# Binder design against a Deltaproteobacteria protein, swap by swap

The target is an acetyl-CoA dehydrogenase-like C-terminal domain-containing protein from unclassified Deltaproteobacteria.

Target sequence: MAFRKITRSRSSFAIPVFTPSGRQVFALWFAELEKFAADHKDDKIIGVQVALLDEALNQYKEIQATMAGYLGQGKFGMIGFFATRILHATGYIYGAKLLLEHALIAQKKIDEIGKDHFEYPYYAGKIASAKFFAHNLLPNVGLILRVIKEGDNSVMEIPEASYMLV

Starting minibinder sequence: MDPYELVFLFFFLGDKAEKVVDELVSKSDPNDPIVKLFQELVELANSGLSGEEFIEQAEKLAQEYEEES

Co-folded model of the target and the binder:
Amino acid sequence: MAFRKITRSRSSFAIPVFTPSGRQVFALWFAELEKFAADHKDDKIIGVQVALLDEALNQYKEIQATMAGYLGQGKFGMIGFFATRILHATGYIYGAKLLLEHALIAQKKIDEIGKDHFEYPYYAGKIASAKFFAHNLLPNVGLILRVIKEGDNSVMEIPEASYMLV
Amino acid sequence: MDPYELVFLFFFLGDKAEKVVDELVSKSDPNDPIVKLFQELVELANSGLSGEEFIEQAEKLAQEYEEES
């Protein structure tokens, strides 16, 4: 279900489906995000936002390493506790990449039609929306990393009597 | 635990998954359903399936795990 949601975002057209091993599917997908960030880091329109994506991709790798540690130690409570937040972090980095791709396409259209064309505001809006996402939503990856690295599970300390209040 | 979230985590671990699962198995009860699911996912990943075939079979494992609870 969850990984189908990622791959079924096929409107993105980003995930290679032919691999020699199922484990390579994620690695190839993530490498494509890293390549996108590297290719557009100096872009004059969205380069700042691409740098924010690159930062989030590095944070995402730290999340991966931290969760690998919890699983290897048999800390299943941590796995279940953070699983949904990892899915959210995945959505943030992928959503940012897709929106920034759309912004590049929009800029190309603006270059073709000019700023006086009646459609200019629509394409300018696409660029602004991608920038908004990168500045306002993408930082949530850093927050998720911080929470996961802290590893608090104080919810497991709630006394049994507390659950019996009804 | 949601078995689809566990399968997602297996994918999320990427090339680290097999080593991490080996470590988990060494420290855990082999009859633990979560440990069994991860062991089956490792076997599936090493079976030579394409990425698409692997995802399909991994979802079937999650369904079977869910139905057996």

All structures and binding outcomes here are computed predictions, not laboratory measurements.

## Design 1: D15Y

Q: Claim: swapping D15Y into the starting design makes a better binder. Agree or disagree?

A: Disagree; it is predicted to bind far worse. Binder D15 sits in a loop and only grazes target R23. With a bulky, neutral tyrosine replacing the small acid, the binder has no reliable placement on the target. The loop may need aspartate's shape or charge, but there are no dependable new contacts to show why.

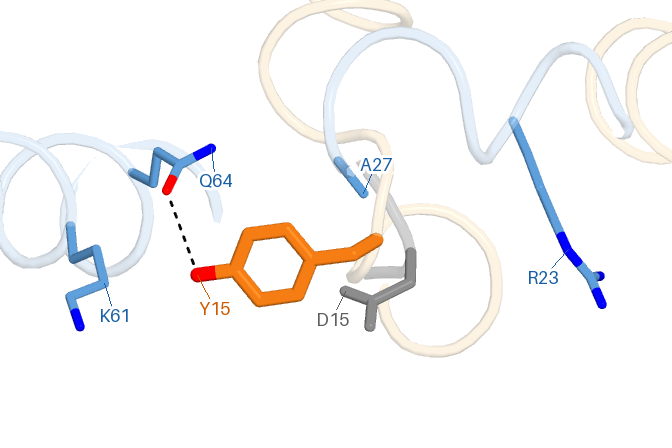
D15Y with target R23, A27, K61 and Q64, showing the old side chain in gray, the new one in orange and target residues in blue. Throughout, dashed lines are the polar contacts of just the one model drawn; the text goes by what most predictions agree on, which may be fewer bonds.

## Design 2: E18R + F38Q

Q: True or false: E18R + F38Q would boost affinity over the current lead, still the starting design.

A: False; predicted affinity drops sharply. Binder E18 in helix 2 forms a salt bridge with target R23, and binder F38 in helix 3 rests against target L71. After the swaps, the binding arrangement is uncertain. Arginine may repel R23, and polar glutamine may be a poor partner for leucine, but neither swap is tested alone.

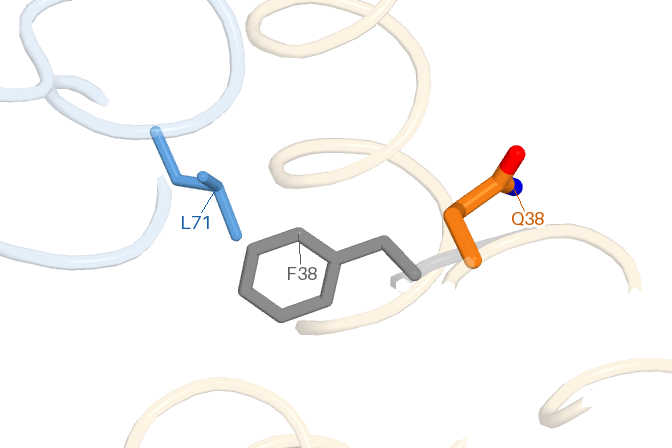
F38Q beside target L71, with the variant superimposed on the earlier design's pose.

## Design 3: F12V

Q: Could you say whether the binder attaches better after F12V?

A: Yes, it is predicted to attach better, and this becomes the current lead. Binder F12 in helix 1 fills a pocket lined by target F26, Y60, I63, Q64, M67 and I86. The smaller valine reaches only F26 and I86, keeping the backbone hydrogen bond to Q64. Elsewhere, binder F8 picks up target T90, while binder K16 loses its hydrogen bond to target Q64. These contacts do not readily explain the gain.

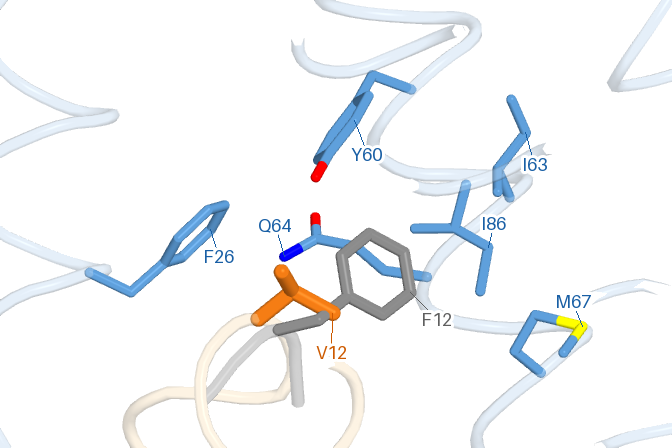
F12V among target F26, Y60, I63, Q64, M67 and I86.

## Design 4: V12F + L24M

Q: Can you tell whether binding gets worse or better with V12F + L24M?

A: Far better, according to the prediction, and both swaps carry forward into the current lead. Binder F12 refills its pocket. In helix 2, binder M24 keeps leucine's contact with target F76 and its backbone-to-backbone hydrogen bond with target G72, and also reaches target L71. Binder L9 gains target M67 and A83, binder M1 trades target F76 for I79, and binder F8 leaves target T90.

Since V12F undoes the previous swap, this design differs from the start only by L24M, yet is predicted to bind far better than the start too. That isolates the methionine, whose long, flexible side chain probably fits the hydrophobic surface at target L71 and F76 better than branched leucine does.

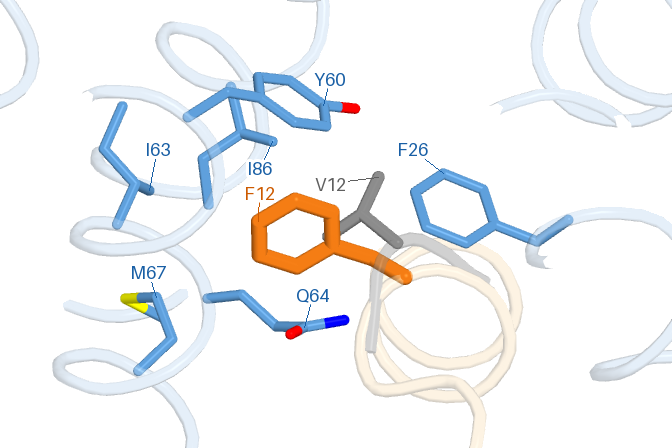
V12F among target F26, Y60, I63, Q64, M67 and I86.

## Design 5: D22R

Q: Which direction does binding move with D22R?

A: Downward, in the prediction. Binder position 22 in helix 2 makes no lasting target contact as either aspartate or arginine, yet binder S28 loses touch with target F76. The effect appears indirect, perhaps because reversing the charge disturbs the helix and the loop after it.

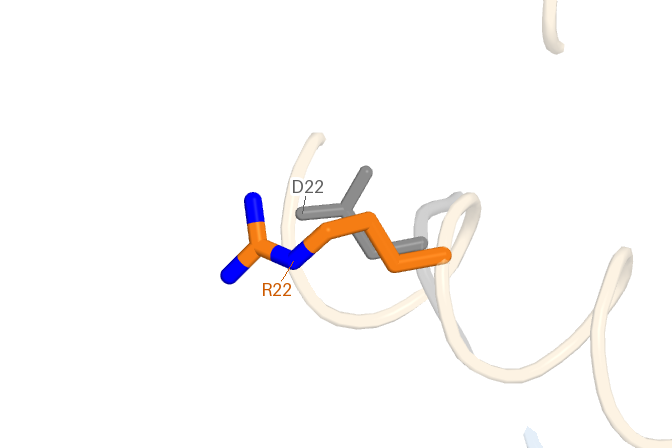
D22R, with no target residue near enough to draw.

## Design 6: I34V

Q: How does I34V change affinity for the target?

A: It is expected to lower it. Binder I34 in helix 3 lies against target F76, as does the valine, which is one carbon smaller. The losses appear in helix 1: binder E5 drops its hydrogen bond to target T84, and binder L9 and F12 part from target A83 and F26, respectively. Isoleucine's extra bulk may help seat the whole binder.

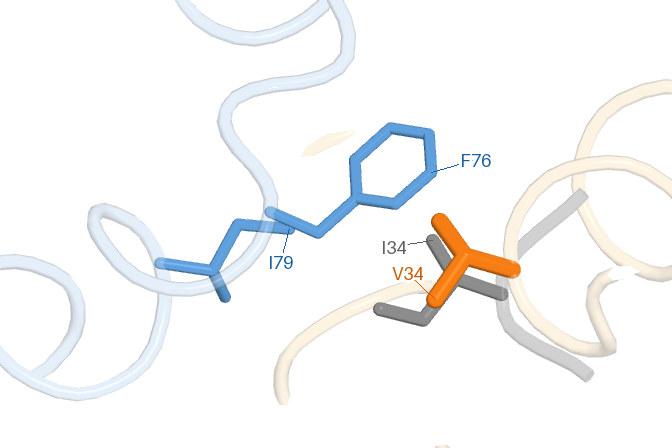
I34V beside target F76 and I79.

## Design 7: V20T

Q: Claim: the V20T variant is a better binder than the current lead. Agree or disagree?

A: Disagree; its modelled binding is far worse. Binder V20 in helix 2 meets target A68 and L71. Similarly shaped threonine meets them too, but brings a hydroxyl to a nonpolar patch, where shedding water is probably costly. Binder M1 gains target F76, while binder L9 loses target M67 and binder K27 loses target Q73.

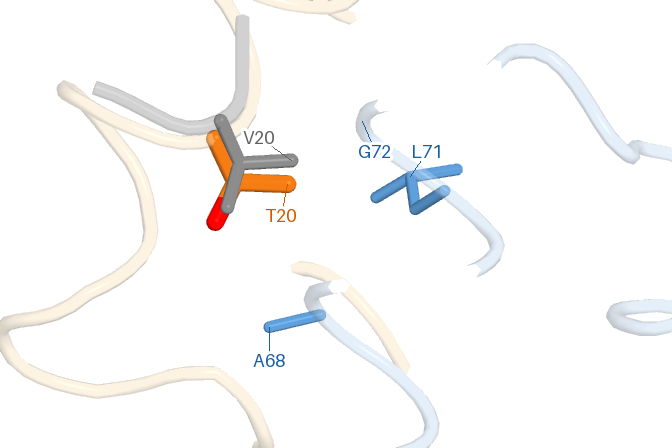
V20T facing target A68, L71 and G72.

## Design 8: V35T

Q: True or false: V35T would raise the binder's affinity.

A: False; computed affinity falls a long way. Binder V35 in helix 3 presses against target F76, whereas threonine hardly reaches it. Binder D32 also loses F76, and binder M24 loses target L71. A polar group here plausibly loosens the hydrophobic cluster around the target's aromatic ring.

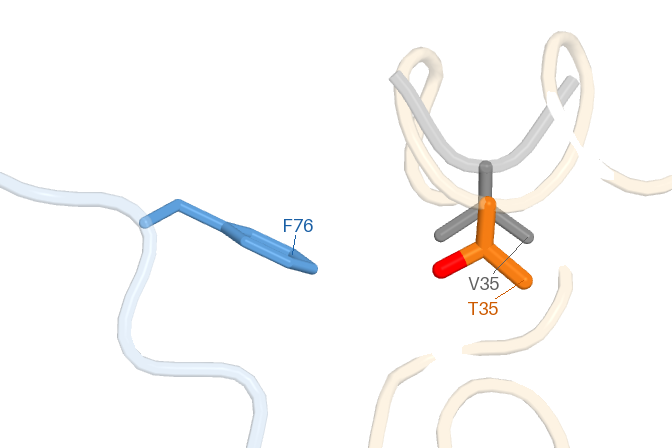
V35T beside target F76.

## Design 9: S28V + A45D

Q: Could you say whether the binder attaches better after S28V + A45D?

A: No, it is predicted to attach less well. Binder loop residue S28 touches target F76, while valine there touches target G74 instead. In helix 3, binder A45 only brushes target R23; aspartate forms a salt bridge with it and hydrogen bonds to target S21 and the G22 backbone. Binder F10 and A17 also reach R23, but binder K27 and D32 lose target Q73 and F76, respectively. Losses around F76 may outweigh the new polar bonds, though the two swaps' effects cannot be separated.

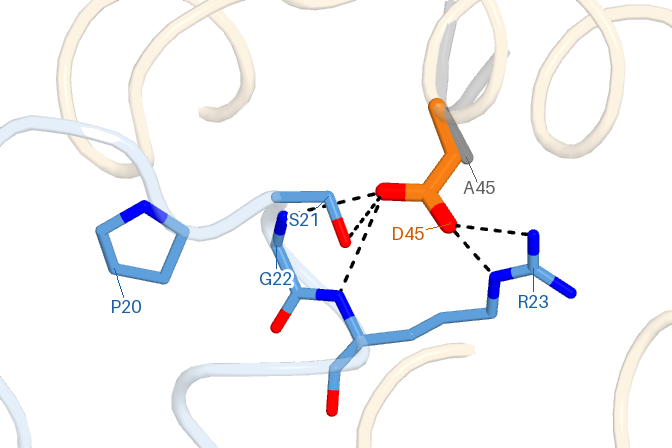
A45D with target P20, S21, G22 and R23.

## Design 10: I34V + G51S

Q: Does binding get worse or better with I34V + G51S?

A: Worse, the prediction says. Binder position 34 again keeps its contact with target F76. In helix 4, binder G51 skims target V17, T19, G22 and V25, while serine makes a hydrogen bond to T19. Binder V7 also gains target F3. I34V is unfavorable alone, and adding the serine does not rescue it.

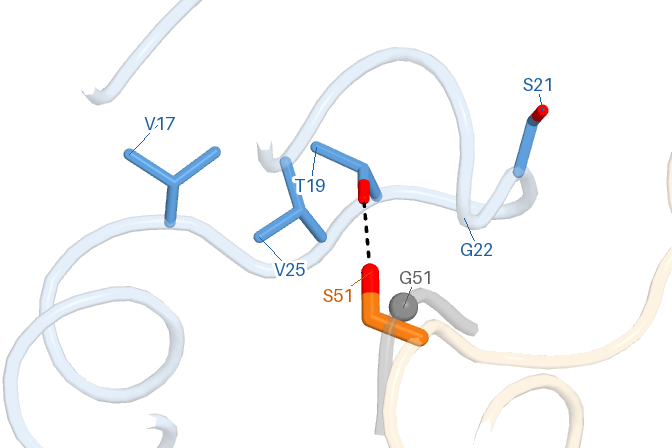
G51S with target V17, T19, S21, G22 and V25.

## Design 11: A45H + I55Y

Q: Which way does binding move with A45H + I55Y?

A: Predicted binding moves downward. Histidine at binder position 45 turns a faint contact with target R23 into packing and a hydrogen bond. In helix 4, binder I55 just grazes target I6, whereas tyrosine spreads across target R4, I6 and V17. However, binder E18 loses its salt bridge to R23, and binder F54 leaves target G22. The larger side chains may displace useful contacts, but neither can be blamed individually.

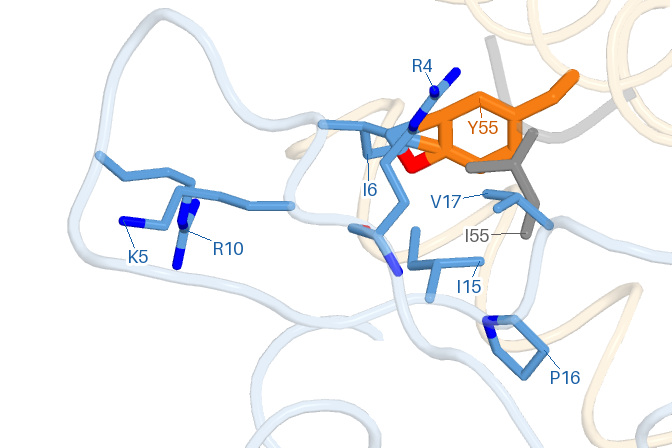
I55Y with target R4, K5, I6, R10, I15, P16 and V17.

## Design 12: E5Y + E23Q

Q: How does E5Y + E23Q change affinity?

A: It lowers predicted affinity greatly. Binder E5 in helix 1 touches target A83 and hydrogen bonds to target T84. Tyrosine keeps A83 but lies against target I79 and bonds to its backbone instead. Binder position 23 in helix 2 touches target G72 either way, while binder L9 loses target M67 and A83. The ring may unsettle helix 1, or removing two negative charges may hurt; this pair leaves the cause open.

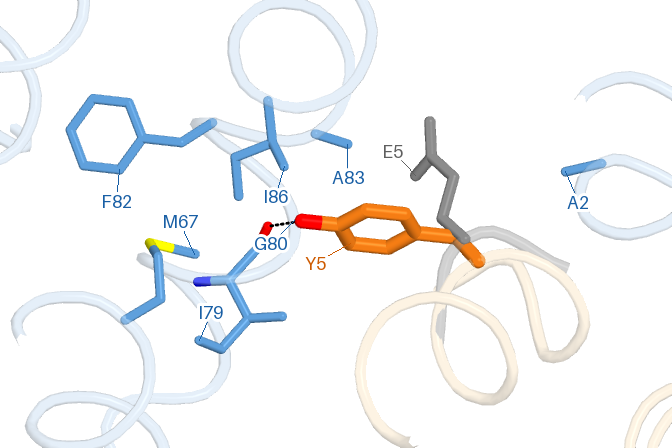
E5Y with target A2, M67, I79, G80, F82, A83 and I86.

## Design 13: L9F

Q: Claim: L9F binds better than the current lead. Agree or disagree?

A: Disagree; it is expected to bind far worse. Binder L9 in helix 1 nestles among target M67, I79 and A83. Phenylalanine keeps M67 and I79 and exchanges A83 for target L71 and I86. Binder E5 loses its bond to target T84, and binder E23 and K27 come away from target G72 and Q73. The ring is probably too large, pushing other parts of the binder out of place.

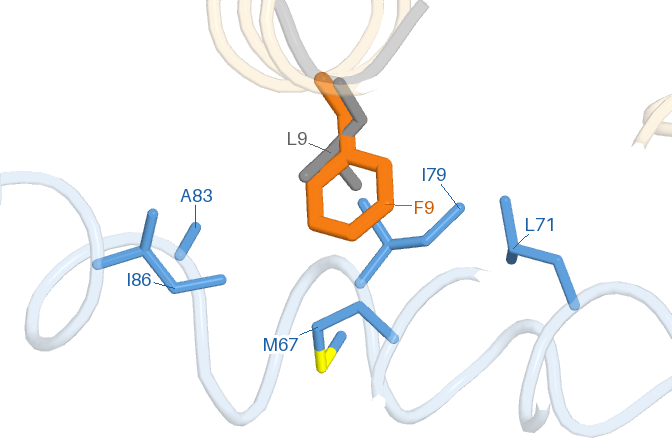
L9F among target M67, L71, I79, A83 and I86.

## Design 14: V20M + S50F

Q: True or false: V20M + S50F would boost affinity for the target.

A: False; modelled affinity goes down steeply. Methionine at binder position 20 retains valine's partners, target A68 and L71. In a binder loop, F50 rests on target T19, which S50 scarcely reaches. Binder M1, L6 and L13 gain target F76, I79 and M67, respectively, but binder E5, L9 and K27 lose target T84, M67 and Q73. The last two losses also occur with V20T, suggesting that position 20 needs both valine's size and its nonpolar character, although S50F may contribute.

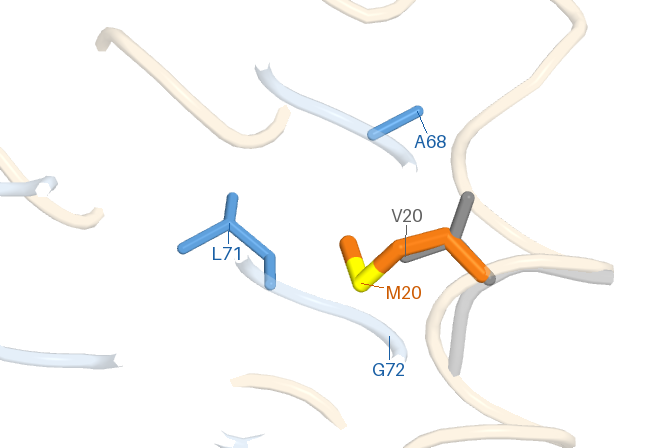
V20M facing target A68, L71 and G72.

## Design 15: L44I

Q: Could you say whether the binder attaches better after L44I?

A: No, it is predicted to attach about as before, so the current lead stays. Neither residue at binder position 44 in helix 3 makes consistent contact with the target. Exchanging hydrophobic side chains of equal size here probably leaves the binding face intact.

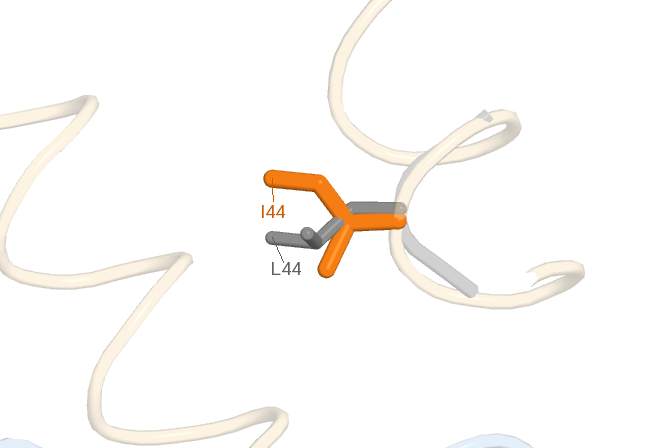
L44I, with no target residue close enough to show.

## Design 16: E23K

Q: Can you tell whether binding gets worse or better with E23K?

A: Worse, as computed. Binder position 23 in helix 2 leans on target G72 as either glutamate or lysine, so the contacts do not explain the decline. Like D22R, this swap turns an acid on helix 2 into a base, hinting that charge matters here.

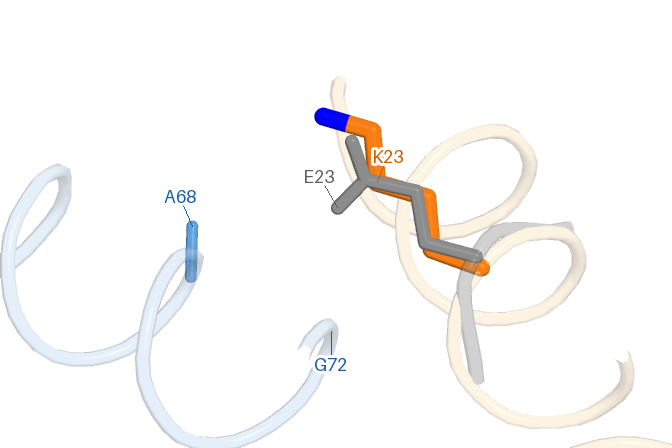
E23K beside target A68 and G72.

## The best design

Design 4 has the best predicted binding, far ahead of the start, and its only net swap is L24M.

Final sequence: MDPYELVFLFFFLGDKAEKVVDEMVSKSDPNDPIVKLFQELVELANSGLSGEEFIEQAEKLAQEYEEES

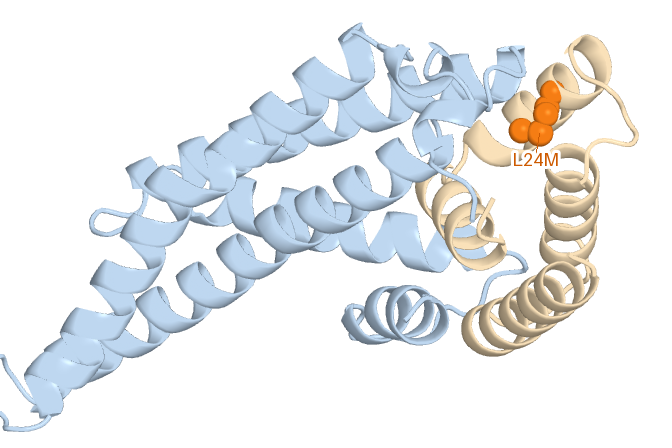
The whole final complex, with the target in pale blue, the binder in pale orange and the side chain changed by L24M as orange spheres.

## What this target wants from a binder

The predictions favor a closely fitted hydrophobic face. Around target A68, L71 and F76, that means flexible methionine at binder position 24, compact nonpolar valines at 20 and 35, and isoleucine over valine at 34, with binder F38 alongside. On helix 1, leucine suits binder position 9 against target M67, I79 and A83, while binder F8 covers target I86 and L87. Binder F12 fills the neighboring pocket, but its ring may be dispensable: valine does better alongside L24 and is untested with M24.

The favored design also keeps acids at binder E5 and E18, paired with target T84 and R23, although swaps there are only tested in combination. The predictions disfavor threonine at binder positions 20 and 35, phenylalanine at 9, tyrosine at 15, and positive charge at 22 or 23. Designs that add contacts around target T19 to R23 all carry a second swap and all fare worse, so the predictions give more support to preserving the fit at target L71 and F76 than to extending the interface.